Researcher: The target is a CxxH/CxxC protein of the BA_5709 family, from Bacillales.

Target sequence: MAWMLCKCGETLSTVQVPNEIELYVYTDFEMDEINAMEINDPLDIPDPERDVWRCPHCERIHVFDGDKVIKTYVLEEDEEEENGEK

Starting binder: NNMQRDPSVKYKDYIVELSRAAEEFMKKEGLESIKKLAEKVLEGYRAGAPEVKVTFPDGLEYIAKIYRMFNKIDVEVLLNGKTAFTVAIKK

Here is the predicted structure of the unmutated complex.
């Protein structure tokens, strides 16, 4: 199992089964390689080259190379402003 | 911020990824208990069973619930109806 501290302060962990953290993201090239394999058991399917996690609190998406975060995508800012009584 | 990984145990051609609670269980009940768990879970997985019963050196009967994920087996190990620990089994 694994964990990281998200930039928003949330701890992301894979201990829960299932969890909202882990995404399975394959490129078309990776899918082409998988489709060419003789798969007899789901366990034979290789992991994606990159691990991808989503923070359920702030919606950041973290892309890993091994254990290292190489990219973090942040939800694009909405130009709509809250114009309430505040 | 980098990912931090818990330890893993090798069993045959499989890797058993431990939660922290599973690591604490292994410290108490030994490495062979994790291998016994993996053996029983794989046996149940191949048989299409939703769960298996396993007794460890503590003399207690655990229930290992088998979750068939995309390319791994997630395992929730219960004692008296409460989750004691989790592991994942991968090739």
């Amino acid at each position: 199992m694994a964990w990281m501290l998200c930039k928003c302060g949330e701890t992301l962990s894979t201990v829960q089964v299932p969890n909202e953290i882990e995404l399975y993201v394959y490129t078309d090239f990776e899918m082409d390689e998988i489709n060419a394999m003789e798969i007899n058991d789901p366990l034979d399917i290789p992991d994606p080259e990159r691990d991808v996690w989503r923070c359920p609190h702030c919606e950041r998406i973290h892309v890993f190379d091994g254990d290292k975060v190489i990219k973090t995508y942040v939800l694009e800012e909405d130009e709509e402003e809250e114009n309430g009584e505040k | 911020n980098n990912m931090q990984r818990d330890p893993s145990v090798k069993y045959k051609d499989y890797i058993v990824e431990l939660s922290r609670a599973a690591e604490e269980f292994m410290k108490k009940e030994g490495l062979e208990s994790i291998k016994k768990l993996a053996e029983k879970v794989l046996e149940g997985y191949r048989a299409g069973a939703p769960e298996v019963k396993v007794t460890f050196p503590d003399g207690l009967e655990y229930i290992a619930k088998i979750y068939r994920m995309f390319n791994k087996i997630d395992v929730e190990v219960l004692l008296n109806g409460k989750t004691a620990f989790t592991v994942a089994i991968k090739k």

Modeller: All structures and binding effects here are computed predictions, not measurements.

Researcher: I only have budget for binder mutations that improve binding. Does p.Met3Arg with p.Lys91Arg qualify?

Modeller: It qualifies; predicted binding goes up, making this the baseline. In the binder's N-terminal loop, Arg3 keeps Met3's packing against target Trp53 and Phe64, and adds salt bridges to target Asp51 and Asp67. Arginine's long stem and charged tip plausibly suit this aromatic, acidic patch. Binder Arg91 repeats the lysine's contacts with target Leu43 and Asp44.

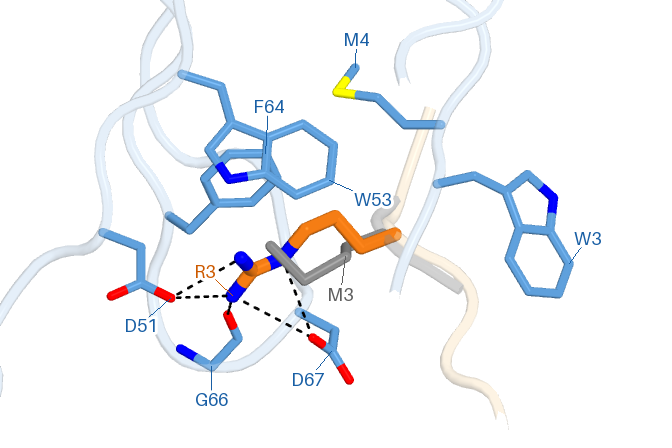
Binder p.Met3Arg near target Asp51, Trp53, Phe64 and Asp67, with old side chains gray, new ones orange and target residues blue. Here and below, any dashes link polar atoms that lie close in one sampled model; the text goes by what most predictions agree on, which may be fewer bonds.

Researcher: Does binding get worse or better with p.Glu76Asn and p.Ala88Ile?

Modeller: Worse, the predictions say. On neighbouring binder strands, Ile88 gains packing against target Met1, but Asn76 loses the glutamate's contact with target Val17. Binder Tyr67 also leaves target Val17 and Pro18, so the losses may outweigh the added bulk.

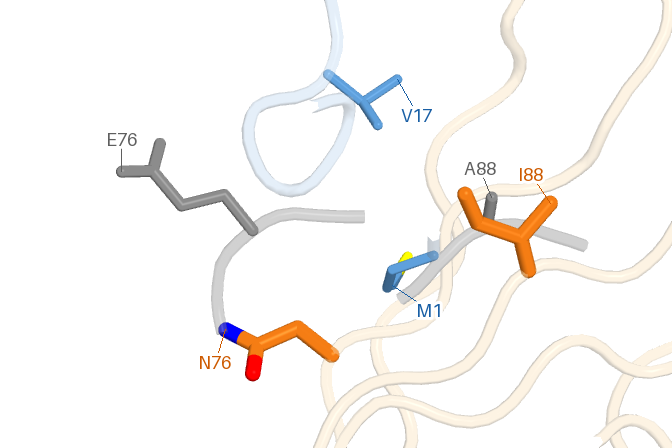
Binder p.Ala88Ile and p.Glu76Asn with target Met1 and Val17.

Researcher: Is the variant with p.Arg20Lys and p.Lys90Gln predicted to be the better binder?

Modeller: No, predicted worse. Binder position 20, in a helix, has no lasting target contact either way. The likelier cause is on the binder's last strand, where neutral Gln90 cannot replace Lys90's salt bridge to target Asp47.

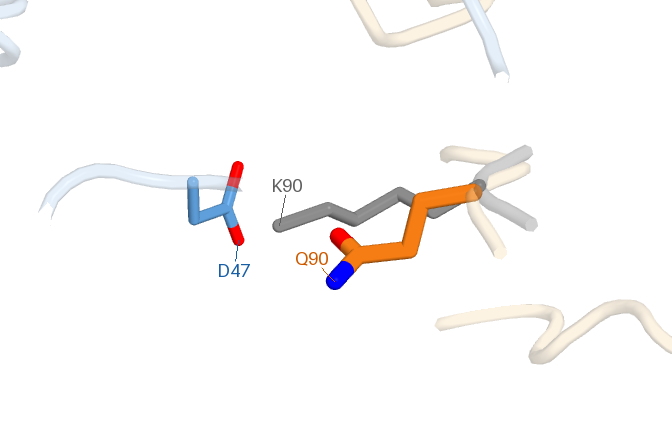
Binder p.Lys90Gln beside target Asp47.

Researcher: Do p.Arg3Met, p.Asp6Gly and p.Arg91Lys together earn a place in my budget?

Modeller: They don't; predicted binding is flat. Binder Met3 gives up the salt bridges, but binder Arg5 regains one to target Asp51, perhaps compensating. Binder Gly6 keeps the backbone hydrogen bond to target Met1. Since this undoes both earlier mutations without clear cost, Arg3 looks replaceable. The baseline keeps it.

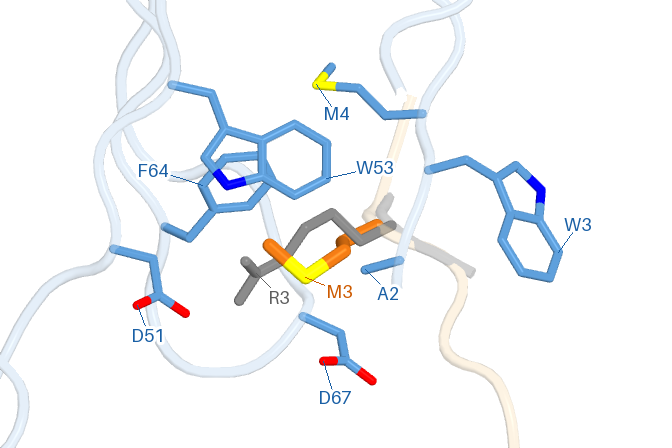
Binder p.Arg3Met among target Asp51, Trp53, Phe64 and Asp67.

Researcher: Is binding worse or better with p.Val87Ile and p.Ala88Arg?

Modeller: Better, by prediction, and both join the baseline. On the binder's last strand, Ala88 only grazes target Met1, whereas Arg88 packs against it and takes over from binder Lys72 in pairing with target Glu22. Position 87 stays marginal to the interface. Isoleucine at 88 also reaches Met1 in an earlier step, so charge may be the useful difference.

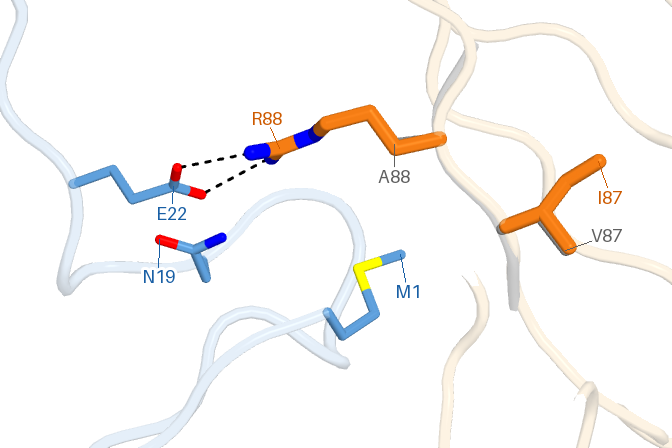
Binder p.Ala88Arg and p.Val87Ile near target Met1 and Glu22.

Researcher: Do p.Asn2His and p.Phe70Asn give a better predicted binder?

Modeller: No, a comparable one. Binder loop residue Phe70 lies against target Tyr24, Tyr26 and Ile45. Asn70 loses Ile45 but hydrogen-bonds to Tyr26, possibly an even trade. Binder His2 loses a hydrogen bond to target Val69, while binder Asn1 gains one.

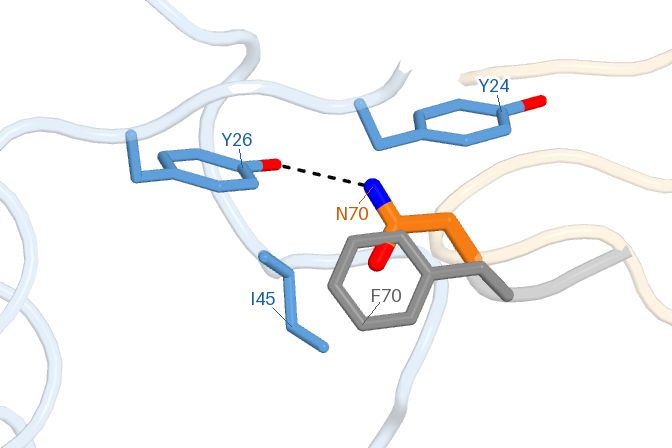
Binder p.Phe70Asn by target Tyr24, Tyr26 and Ile45.

Researcher: Does p.Arg88Ala with p.Lys90Arg qualify as an improvement?

Modeller: It doesn't; predicted binding goes down. Binder Arg90 preserves the bridge to target Asp47, but Ala88 loses the Met1 packing and Glu22 bridge on the target. Binder Lys72 returns to Glu22, apparently without making up for it. With Ile87 still present, this supports Arg88 as the earlier contributor, though it isn't isolated.

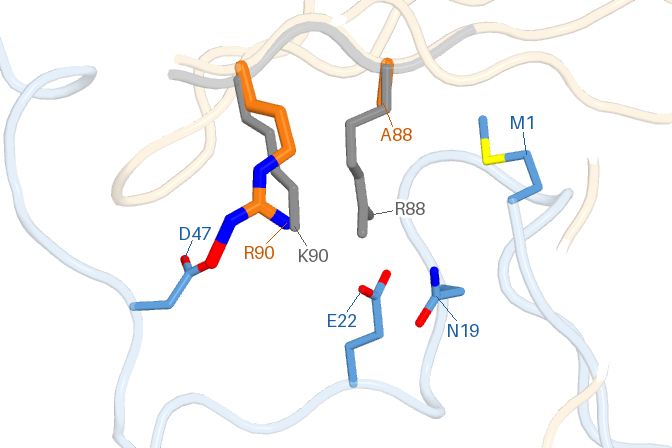
Binder p.Arg88Ala and p.Lys90Arg with target Met1, Glu22 and Asp47.

Researcher: Which way does binding go with p.Asn2Glu, p.Met69Arg and p.Phe70Ile?

Modeller: Up, most likely, in the model, so all three enter the baseline. In the binder loop, Arg69 packs against target Tyr24, which Met69 only brushes; arginine often lies well against aromatic rings. Ile70 keeps the phenylalanine's three partners. Binder Glu2 adds packing with target Asp67 but drops the Val69 hydrogen bond. The credit can't be divided.

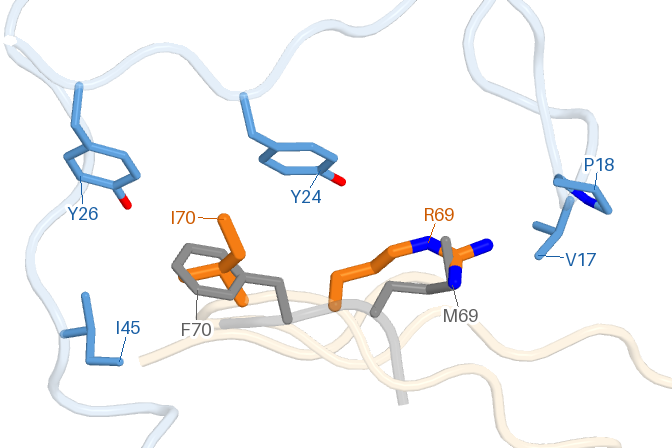
Binder p.Phe70Ile and p.Met69Arg near target Tyr24, Tyr26 and Ile45.

Researcher: Is p.Gln4Leu with p.Ile73Trp predicted to bind better?

Modeller: No, predicted worse. Binder Leu4 keeps the backbone hydrogen bond and packing with target Trp3, and binder Trp73 still meets target Leu43. However, binder Tyr45 loses Leu43 and binder Arg46 loses its bridge to target Asp41. The bulky tryptophan may crowd that corner.

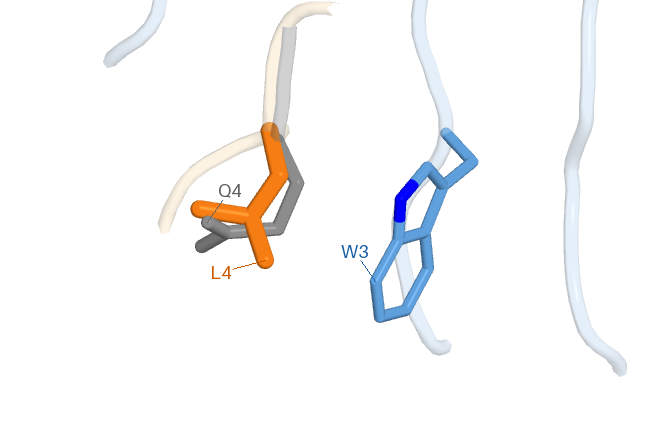
Binder p.Gln4Leu beside target Trp3.

Researcher: Should my budget cover p.Gln4Ser, p.Arg5Met and p.Glu76Trp?

Modeller: No; predicted binding falls sharply. Binder Ser4 still holds target Trp3, and Trp76 gains packing with target Gln16 and Val17. But target Asp67 loses its salt bridges to binder positions 5 and 3, and binder Ser19 leaves target Val15. Added hydrophobic contact seemingly cannot offset these losses.

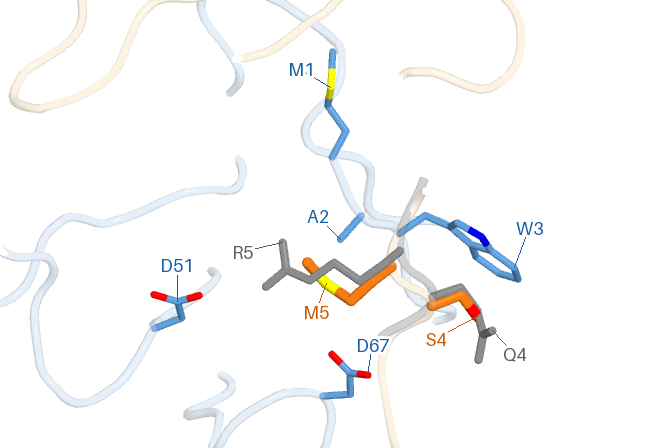
Binder p.Arg5Met and p.Gln4Ser near target Ala2, Trp3 and Asp67.

Researcher: Is binding worse or better with p.Arg3Ser, p.Leu18Phe and p.Ile73Leu?

Modeller: Worse, as modelled. Binder Ser3 keeps target Phe64 and the backbone bond to Asp67, but loses Trp53 and both salt bridges. Binder Phe18 remains peripheral, and Leu73 still contacts target Leu43. Given methionine's earlier showing, position 3 probably needs length more than charge.

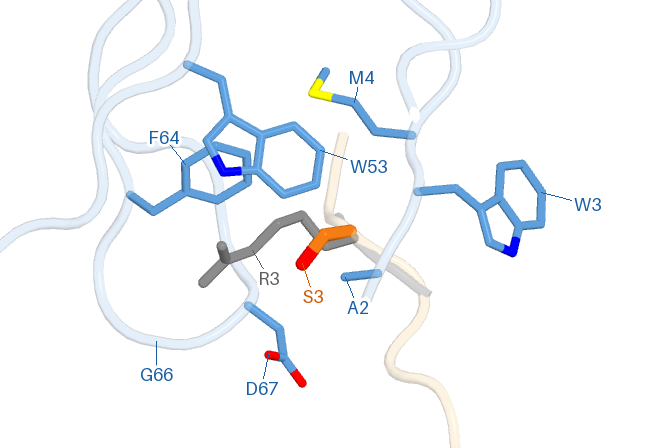
Binder p.Arg3Ser near target Trp53, Phe64 and Asp67.

Researcher: Is the p.Tyr14Trp, p.Ile70Tyr and p.Asn71Pro variant the better predicted binder?

Modeller: No, predicted far worse. Binder Pro71 cannot donate the hydrogen bonds that Asn71 makes to target Asp47 and the Ile45 backbone. Binder Tyr70 abandons the target's tyrosines for Pro42 and Leu43, while binder Trp14 keeps Leu43. Phenylalanine fits at 70, so I suspect proline reshapes the loop.

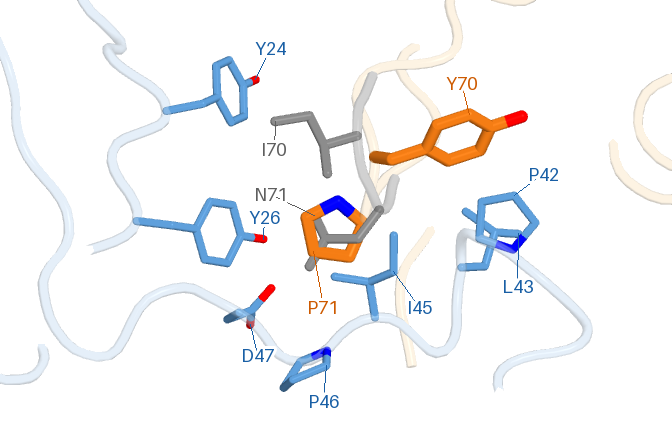
Binder p.Asn71Pro and p.Ile70Tyr near target Tyr24, Tyr26, Leu43, Ile45 and Asp47.

Researcher: Does p.Glu2Met with p.Arg5Ala qualify for the budget?

Modeller: It doesn't; predicted binding is flat. Binder Met2 packs against target Asp67 and Lys68 as glutamate does. Binder Ala5 loses its Asp67 bridge, but Arg3 keeps its own, and binder Asp6 gains a hydrogen bond to target Ala2. Losing Arg5 therefore seems insufficient to explain the earlier fall with p.Arg5Met.

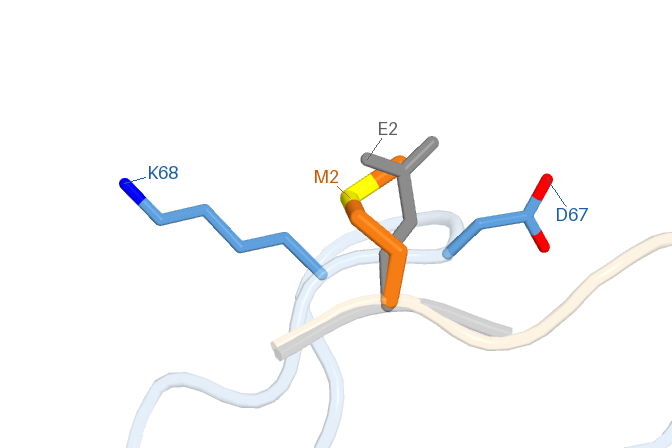
Binder p.Glu2Met beside target Asp67 and Lys68.

Researcher: Do p.Tyr45Met and p.Ile87Lys make binding worse or better?

Modeller: Much worse by prediction, and no reliable bound arrangement emerges. In the baseline, binder Tyr45 packs from a helix against target Leu43, while Ile87 hardly reaches the target. Either mutation might disturb the binder's own fold, but there are no trustworthy new contacts to judge from.

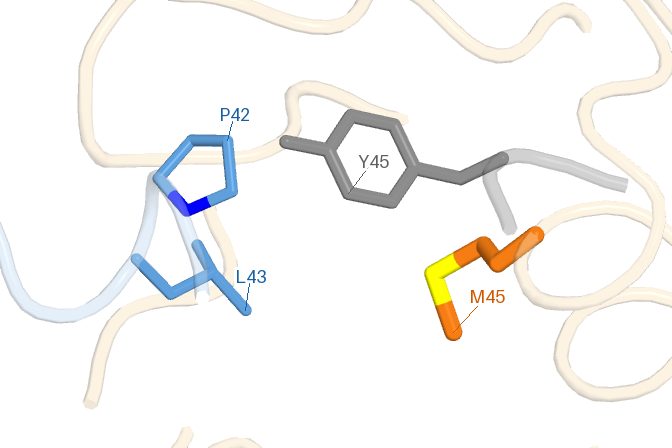
Binder p.Tyr45Met near target Pro42 and Leu43.

Researcher: Are p.Asn1Met and p.Ala21Glu predicted to bind better?

Modeller: No, predicted comparable. Binder Met1 keeps the backbone bond to target Val69 and adds packing with target Met4, Lys7 and His62. Binder position 21 stays off the interface. Binder Glu2 now sits near the like-charged target Asp67, which may cancel any gain.

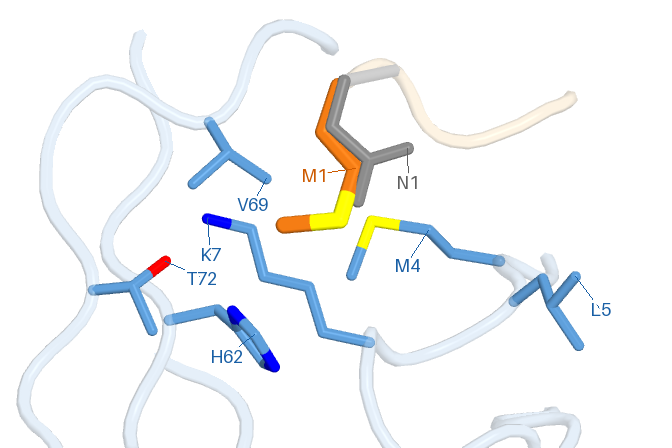
Binder p.Asn1Met among target Met4, Lys7, His62 and Val69.

Researcher: Are p.Tyr67Phe, p.Thr86Phe and p.Arg91Ile worth my budget?

Modeller: They aren't; predicted binding is level. Binder Phe67 keeps target Val17. Binder Phe86 exchanges threonine's hydrogen bond to target Val15 for broader packing along Val15, Gln16 and Val17. Binder Ile91 swaps bridges to target Asp41 and Asp44 for contact with Leu43. Polar losses and hydrophobic gains may balance.

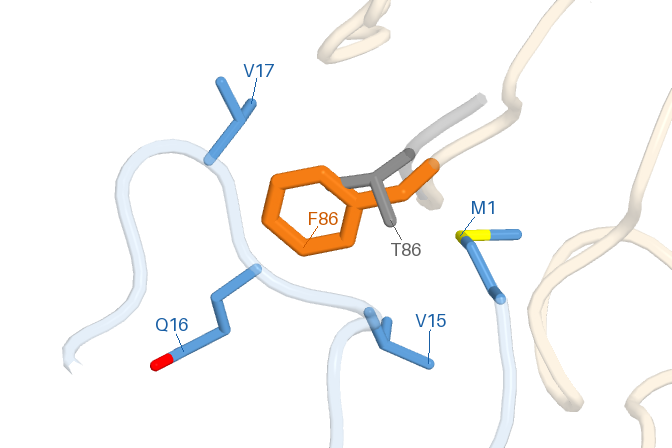
Binder p.Thr86Phe along target Val15, Gln16 and Val17.

Researcher: Is binding worse or better with p.Arg46Tyr and p.Arg91Gln?

Modeller: Most likely neither, as predicted. On the binder helix, Tyr46 replaces a salt bridge to target Asp41 with a hydrogen bond and packing. At the binder's C-terminus, Gln91 loses its bridges and rests against target Leu43. Positive charge appears optional here.

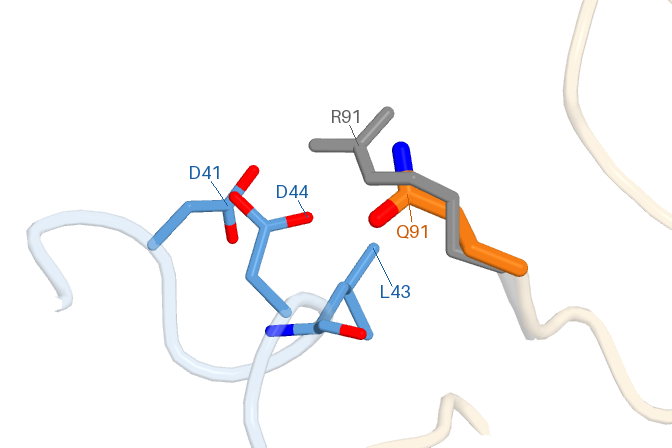
Binder p.Arg91Gln near target Asp41, Leu43 and Asp44.

Researcher: Is p.Ser19Ala with p.Glu76Val the better predicted binder?

Modeller: No, predicted far worse, with no dependable placement on the target. In the baseline, binder loop residue Ser19 contacts target Val15, and Glu76 only skims Val17. Such light contacts don't explain the drop, though every variant replacing Glu76 fares worse.

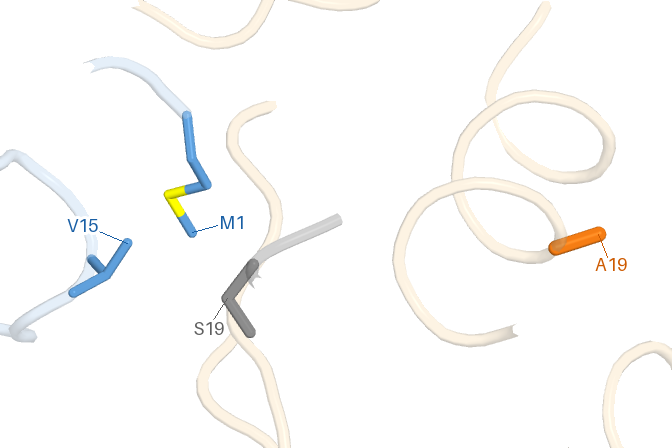
Binder p.Ser19Ala near target Met1 and Val15, with the variant overlaid on the baseline's pose.

Researcher: Which design comes out best overall?

Modeller: The baseline carrying p.Asn2Glu, p.Met3Arg, p.Met69Arg, p.Phe70Ile, p.Val87Ile, p.Ala88Arg and p.Lys91Arg. It is predicted to bind far better than the starting design, with a confidently modelled interface.

Final binder: NERQRDPSVKYKDYIVELSRAAEEFMKKEGLESIKKLAEKVLEGYRAGAPEVKVTFPDGLEYIAKIYRRINKIDVEVLLNGKTAFTIRIKR

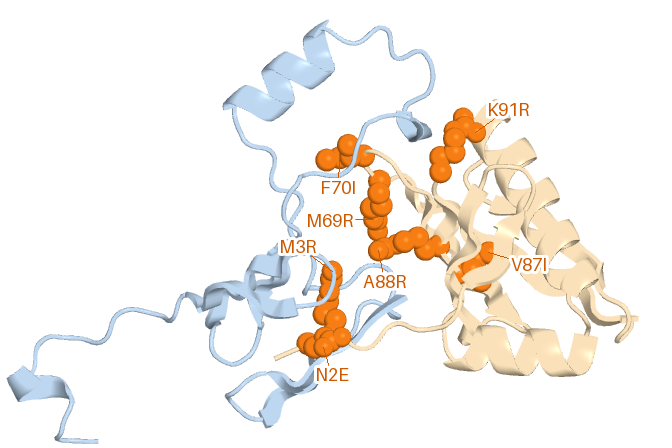
The whole final complex, with the target pale blue, the binder pale orange and side chains differing from the start as orange spheres.

Researcher: What does this target want from a binder?

Modeller: The predictions favor an N-terminal loop whose backbone hydrogen-bonds to target Met1, Trp3 and Asp67, with a long side chain at binder position 3, arginine or methionine, over target Trp53 and Phe64. They favor binder Arg88 opposite target Glu22, and a loop with Arg69 and Ile70 against the target's tyrosines and Asn71 bonding to its Ile45 and Asp47. Binder Tyr45 and Ile73 cover target Leu43, while binder positions 1, 2, 5, 46, 86 and 91 appear more tolerant.

They disfavor serine at binder position 3, proline at 71, tryptophan at 73 and glutamine at 90, as well as replacing Glu76 or changing Tyr45 and Ile87 together. These mutations all come in combinations, so individual blame remains an inference. Extra hydrophobic contact alone is no reliable route to better predicted binding.